# A minibinder for a DUF2945 domain

Target, a DUF2945 domain-containing protein from Bdellovibrionota: MSSNKMYEIGDSIQWNWMGGIIKGEILEIYHQPVTKEIKGKSIKRNGSSEKPAFLVRSEAGNLALKLVTEISRRSNKKSAAT

Starting binder, 87 residues: SEKVVRIYFTFEDEKLAEKFYKIFGEKYKKLFKIKGKVVTLRMSLKAFKLLQRVFKKNPNLAEMLENYPIALGSEPQKVTVVEEEED

Backbone model:
Amino acid sequence: MSSNKMYEIGDSIQWNWMGGIIKGEILEIYHQPVTKEIKGKSIKRNGSSEKPAFLVRSEAGNLALKLVTEISRRSNKKSAAT
Amino acid sequence: SEKVVRIYFTFEDEKLAEKFYKIFGEKYKKLFKIKGKVVTLRMSLKAFKLLQRVFKKNPNLAEMLENYPIALGSEPQKVTVVEEEED
Repeated sequence: MSSNKMYEIGDSIQWNWMGGIIKGEILEIYHQPVTKEIKGKSIKRNGSSEKPAFLVRSEAGNLALKLVTEISRRSNKKSAAT
Repeated sequence: SEKVVRIYFTFEDEKLAEKFYKIFGEKYKKLFKIKGKVVTLRMSLKAFKLLQRVFKKNPNLAEMLENYPIALGSEPQKVTVVEEEED
């Protein structure tokens, strides 16, 4: 079953680490393995067509690489808005 | 018995688990254990709840600590949190 629910660049998303909810937005989408330099270090995520990887920016301005399985939309009402 | 939380960091392979353990666990062997591709962190339930509150109030801190082992090439693939009673 695909968890790739048509995320788009600019979508408001979040992820959880140790109880902390980190809020951000999608900057780039990769359907293949990707490596980015973040804070001077190489960060990799094994993106694929089934489980894409996302370059995201937190509200604090920090960059991260996340797989689709590690993020969620901040609001289900995004698709219900007119 | 006392209430503890065990946090299981599961890695893609043993090399990544070993890197994570060297960064965070090796100095704190009373709290961290490593077995194969899994590093386990043990803490009291009280300490865990305090940590969660800190990270909830300070998401930049949570993100910074999440990224530190990643920057050293040791990001976990799965994090599992289990509350337990310990003898």

The site on the target spans strands bearing Trp15, Trp17 and Ile22, a loop at Met18 and Gly19, a stretch from Lys41 to Arg45, and a patch around Ser58, Asn62 and Lys66. The starting binder meets it mainly with its second and third helices.

Every structure and outcome here comes from a prediction model, and no binding was measured. Each design is compared with the reference, the best design up to that point. Substitutions are always in the binder.

## The Asn62 patch and the Met18 loop

What do Glu63Asp and Gln77Val do to the starting design? They are predicted to be helpful, and this design becomes the reference. In helix 3, Asp63 keeps glutamate's contacts with the target's Ile22, Ser58 and Asn62, and adds a hydrogen bond to Asn62. The shorter acid may fit this polar patch more neatly. Val77, in strand 4, only grazes the target, but its share cannot be separated.

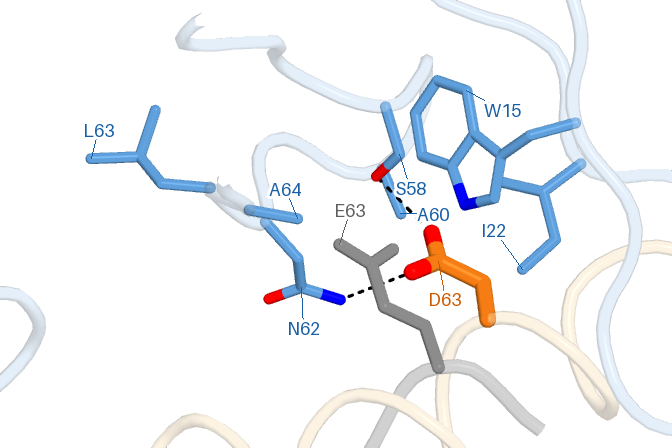
Glu63Asp near the target's Ile22, Ser58 and Asn62, with the old side chain gray, the new one orange and target residues blue. In every panel, a dashed line is a polar contact in that particular model; some don't hold up in repeat predictions, and the text doesn't count them.

How does a design with Phe55Tyr and Pro69Val compare? It ranks higher, and both substitutions are carried forward. Tyr55, in helix 2, lies against the target's Met18, Gly19 and Gly20 as phenylalanine did, and adds a hydrogen bond to the Met18 backbone. Glycines leave the backbone exposed, which plausibly suits a flat ring with a hydroxyl. Val69, like the proline before it, rests on the target's Trp17 and may also contribute.

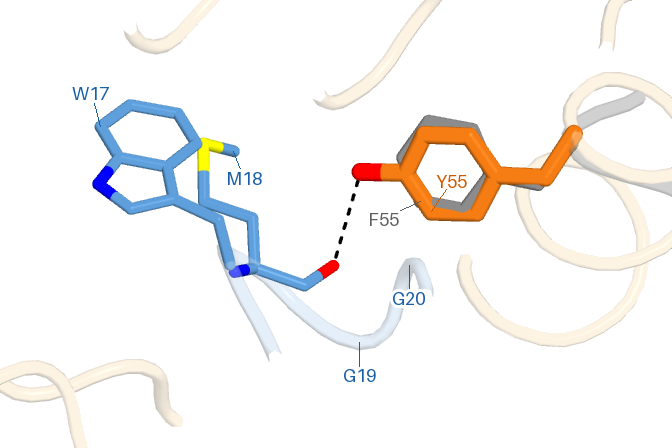
Phe55Tyr beside the target's Trp17, Met18, Gly19 and Gly20.

What follows from Tyr55Lys with Asp63Ser? The design is far less likely to bind, by the model, and is dropped. It has no reliable placement on the target, so new contacts cannot be read. Lysine lacks the ring that covered the target's Met18 loop, and serine lacks the carboxylate that met Ser58 and Asn62; either loss could matter.

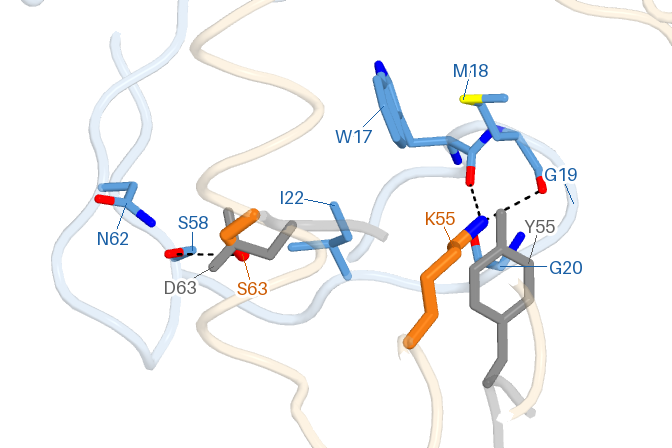
Tyr55Lys and Asp63Ser with the target's Met18, Gly19, Ser58 and Asn62.

And Ile7Val, Asp63Leu and Leu65Met together? They are predicted to be very harmful, so the reference stands. Again the model cannot place the binder with confidence. A leucine side chain cannot make Asp63's hydrogen bonds, a plausible cause, although Ile7 touched the target's Met18 and Leu65 brushed its Trp17.

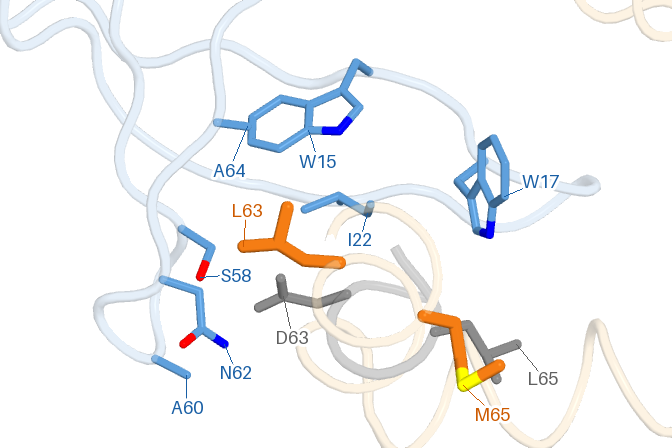
Asp63Leu and Leu65Met near the target's Trp17, Ser58 and Asn62.

## The Lys41 stretch and the hydrophobic center

Where do Glu12Val, Lys33Glu and Glu75Thr leave the design? It ranks far higher and becomes the reference. Thr75, in strand 4, stays against the target's Ile43 but gives up glutamate's salt bridge to Arg45. Val12, in a loop, newly skims the target's Ser42 and Ile43, while position 33 makes no lasting contact before or after. Elsewhere, the binder's Leu16 gains the target's Lys41, and its Phe48 gains Met18. These modest shifts do not clearly explain so large a gain.

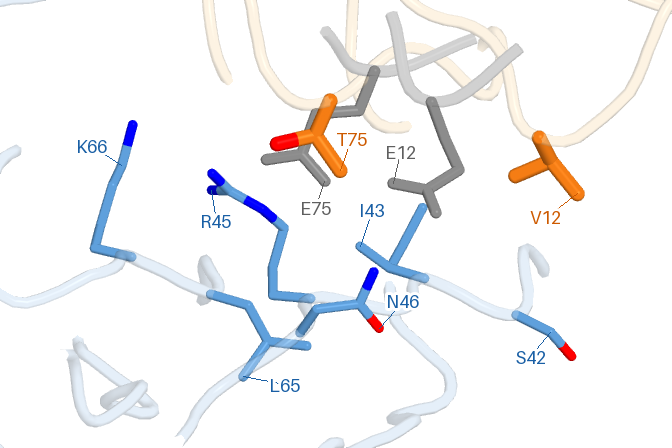
Glu75Thr and Glu12Val near the target's Ser42, Ile43 and Arg45.

What is the effect of Tyr55Gln and Ala71Asp? The pair is predicted to be strongly harmful and is not kept. Gln55 touches only the target's Gly20, losing tyrosine's contacts with Met18 and Gly19. Asp71, in helix 3, retains the backbone hydrogen bond to the target's Lys41 and adds a salt bridge to Lys39. That charge pair apparently cannot make up for uncovering the loop.

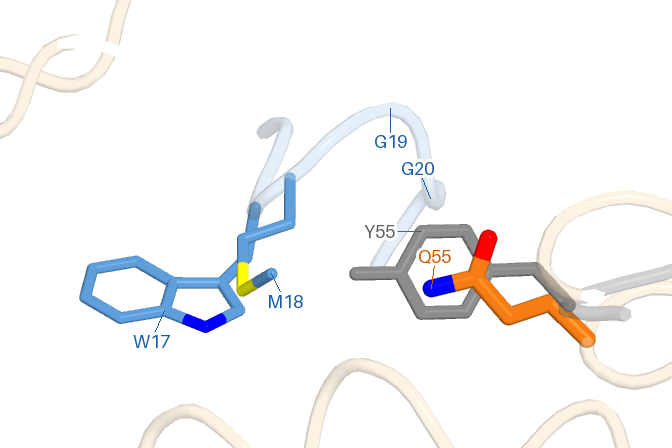
Tyr55Gln beside the target's Met18, Gly19 and Gly20.

How do Phe48Met and Leu65Val fare? The design ranks far below the reference, which stays. Phe48, in helix 2, lay against the target's Met18 and Gly19, whereas the flexible methionine makes no lasting contact. Val65 still reaches the target's Trp17, but the binder's Ala71 loses its backbone bond to Lys41. The missing ring is a likely factor, though valine also favors helices less than leucine does.

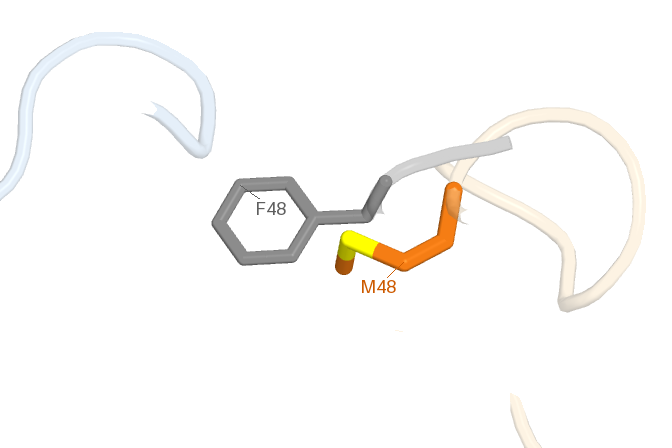
Phe48Met, with the old binder laid onto the new pose and no target residue close enough to draw.

What happens with Leu16Ile and Leu65Thr? By the model, binding becomes much less likely, and neither is retained. In helix 1, Ile16 loses leucine's contact with the target's Lys41. Thr65 still touches Trp17, yet the binder's Phe48 comes away from the Met18 loop. Both new side chains branch close to the backbone, which may disturb the helices that carry them.

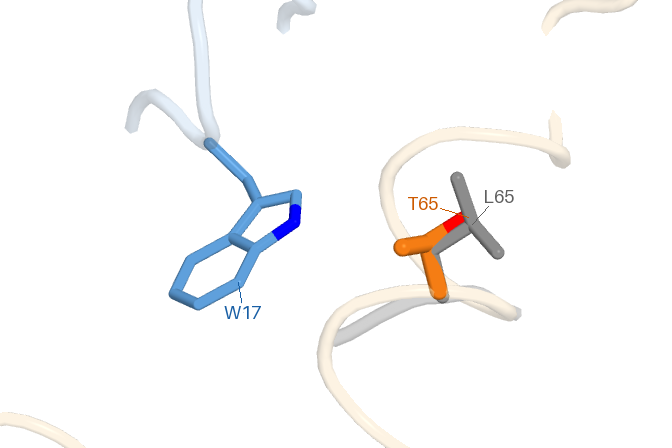
Leu65Thr beside the target's Trp17.

## Around Trp15, Trp17 and Lys66

What comes of Glu66Gln with Leu72Ile? The pair is predicted to be harmless, ranking about level, and the reference is unchanged. In helix 3, Gln66 keeps glutamate's hydrogen bond to the target's Trp15 and its packing against Trp17 and Ile22. A hydrogen bond replaces the salt bridge to the target's Lys66, suggesting that the charge is dispensable in this setting. Position 72 only brushes the target's Lys41 either way.

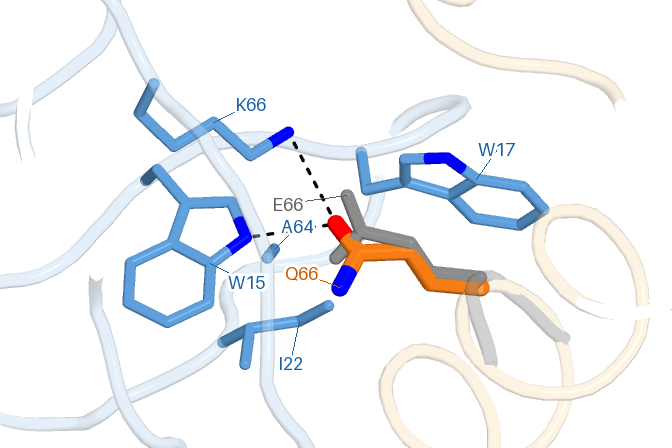
Glu66Gln among the target's Trp15, Trp17, Ile22 and Lys66.

How does the model judge Tyr55His, Ala62Leu and Glu66Lys? The design ranks much lower and is discarded, with no dependable pose. A lysine at binder position 66 would face the target's own Lys66 and probably repel it. Leucine may also crowd the spot where Ala62 met the target's Gly20 and Ile22, and histidine lacks tyrosine's reach toward the Met18 backbone.

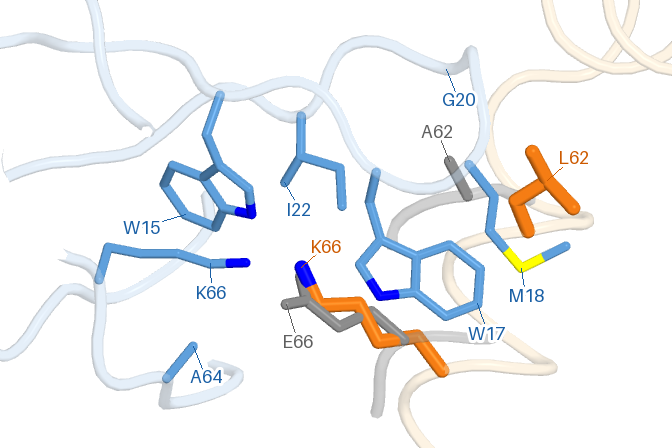
Glu66Lys and Ala62Leu laid onto the earlier design's pose, near the target's Trp15, Gly20, Ile22 and Lys66.

What about Asp63Glu combined with Glu66Gln? This design is far less likely to bind, by the model, and the reference holds. No trustworthy pose emerges, although Glu63 was present at the start and Gln66 was tolerated alongside Leu72Ile. Perhaps lengthening the side chain at the target's Ser58 and Asn62 costs more once the salt bridge to Lys66 is gone, but no contacts are available to show it.

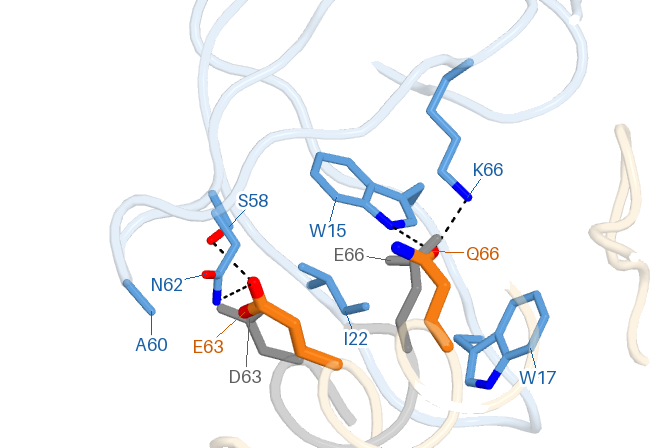
Glu66Gln and Asp63Glu near the target's Trp15, Ser58, Asn62 and Lys66.

What do Phe9Leu, Leu16Ile and Glu66Lys produce? A design that ranks far lower, so all three are set aside. Its position on the target is uncertain. Charge reversal opposite the target's Lys66 is again a suspect, but so are the loss of Phe9's ring in strand 1, which touched Met18, and the change to Leu16, which touched Lys41.

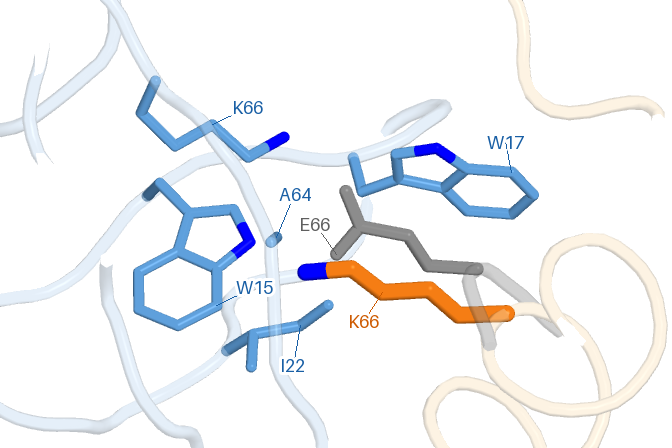
Glu66Lys laid onto the earlier design's pose, near the target's Trp15, Trp17 and Lys66.

## The Ile43 flank and the Gly19 turn

How does the interface respond to Ile70Phe and Pro76Phe? The substitutions are predicted to be very harmful and are not adopted. Ile70, in helix 3, nestled among the target's Ile38, Ile43 and Ala64; phenylalanine keeps both isoleucines but trades Ala64 for Lys41. Phe76, in strand 4, gives up proline's contact with Arg45 and merely grazes the target's Glu70. New hydrogen bonds appear elsewhere, but the bulky rings seem to reseat the binder less favorably.

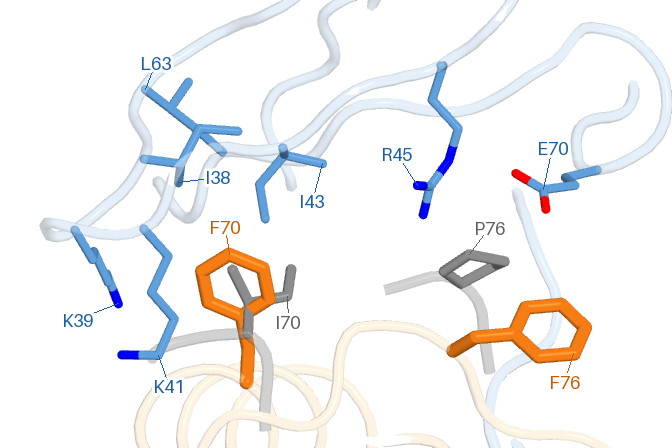
Ile70Phe and Pro76Phe near the target's Ile38, Lys41, Ile43, Arg45 and Glu70.

Where does a design with Phe48Tyr, Ala62Phe and Leu65Thr rank? Far lower, leaving the reference in place. Tyr48 exchanges packing against the target's Met18 and Gly19 for a hydrogen bond to the Met18 backbone, while Tyr55 loses its own bond there. Phe62 adds the target's Trp17 to alanine's contacts, and Thr65 hydrogen-bonds to Trp17 where leucine packed. The new polar contacts may be poor replacements for nonpolar ones.

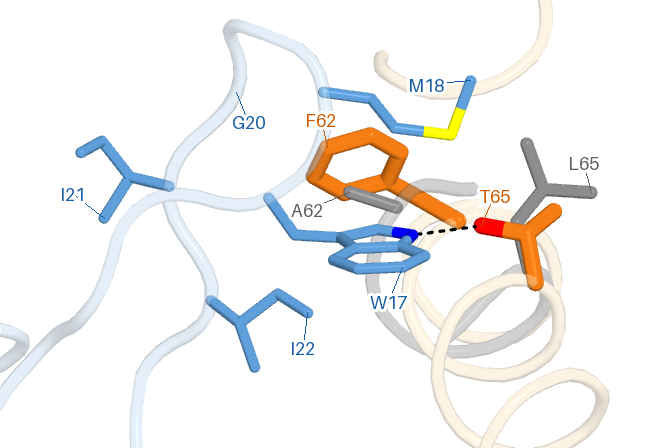
Ala62Phe and Leu65Thr beside the target's Trp17, Gly20 and Ile22.

What changes with Ile7Thr and Leu51His? Predicted binding becomes much less likely, and the reference remains. Thr7, in strand 1, loses isoleucine's hold on the target's Met18. His51, in helix 2, hydrogen-bonds to the Met18 backbone where leucine made only slight contact, but the binder's Phe48 loses Met18 and its Gln52 loses a bond to Gly19. This suggests that the methionine prefers nonpolar surroundings.

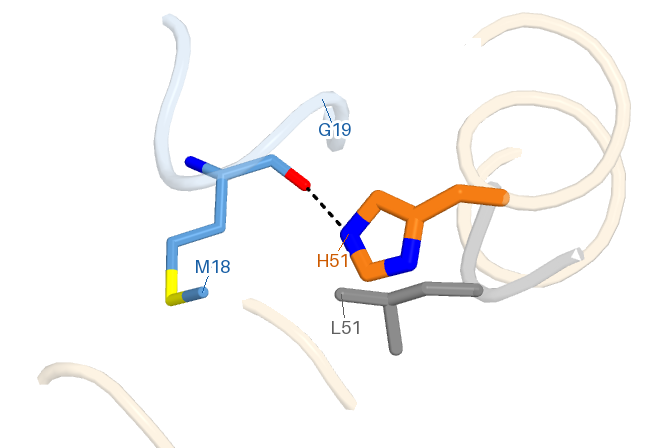
Leu51His beside the target's Met18 and Gly19.

What results from Phe48Met with Gly73Gln? The design ranks far lower and is not kept. The model finds no convincing pose. Removing the ring from the target's Met18 and Gly19 echoes the earlier Phe48Met design, though Gly73, in a binder loop that skims the target's Lys41, may also need glycine's backbone freedom.

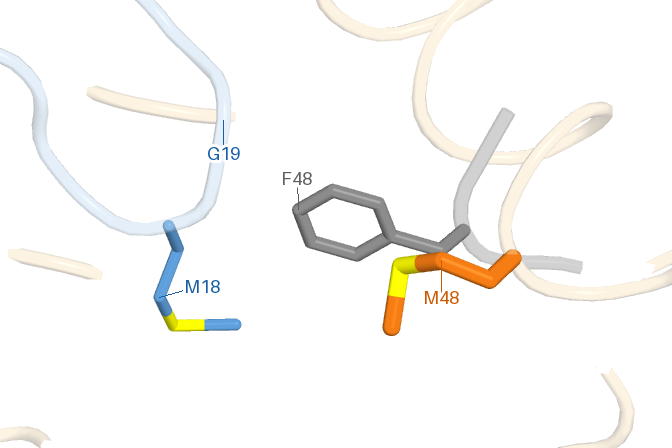
Phe48Met laid onto the earlier design's pose, beside the target's Met18 and Gly19.

## What the target wants from a binder

The best design carries Glu12Val, Lys33Glu, Phe55Tyr, Glu63Asp, Pro69Val, Glu75Thr and Gln77Val. It ranks far above the start, and its predicted interface is confident.

Final binder: SEKVVRIYFTFVDEKLAEKFYKIFGEKYKKLFEIKGKVVTLRMSLKAFKLLQRVYKKNPNLADMLENYVIALGSTPVKVTVVEEEED

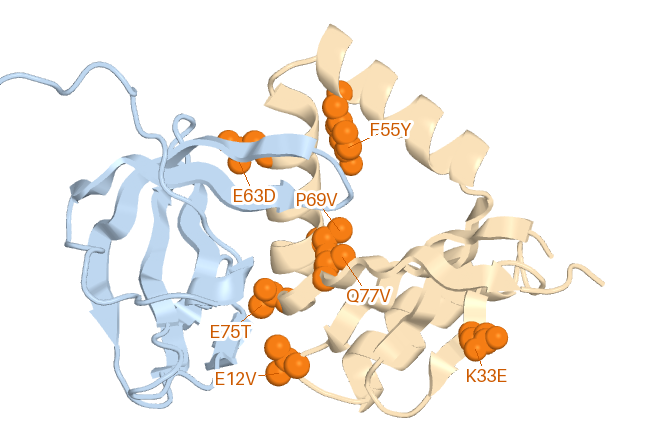
The whole final complex, with the target pale blue, the binder pale orange and side chains that differ from the start as orange spheres.

Since every design changes several residues, preferences at single positions are inferences. The predictions favor a nonpolar cradle for the target's Met18, built from binder Ile7, Phe9, Phe48 and Val79, with Tyr55 and Gln52 hydrogen-bonding to that loop's backbone. The target's Trp17 is best served by aliphatic side chains such as binder Leu65, Val69 and Val77.

Along helix 3, the model favors a small Ala62 against the target's Gly20 and Ile22, a short acidic Asp63 toward Ser58 and Asn62, and glutamate, or in one setting glutamine, at position 66 toward Trp15 and Lys66. On the other flank, binder Ile70 and Thr75 meet the target's Ile43, Leu16 and the Ala71 backbone meet Lys41, and Pro76 rests on Arg45.

The predictions argue against removing the rings at binder positions 48 and 55, placing lysine at 66, adding bulk at 62, 70 or 76, and putting valine or threonine at 65. They also discourage trading packing around the target's Met18 and Trp17 for extra hydrogen bonds or salt bridges.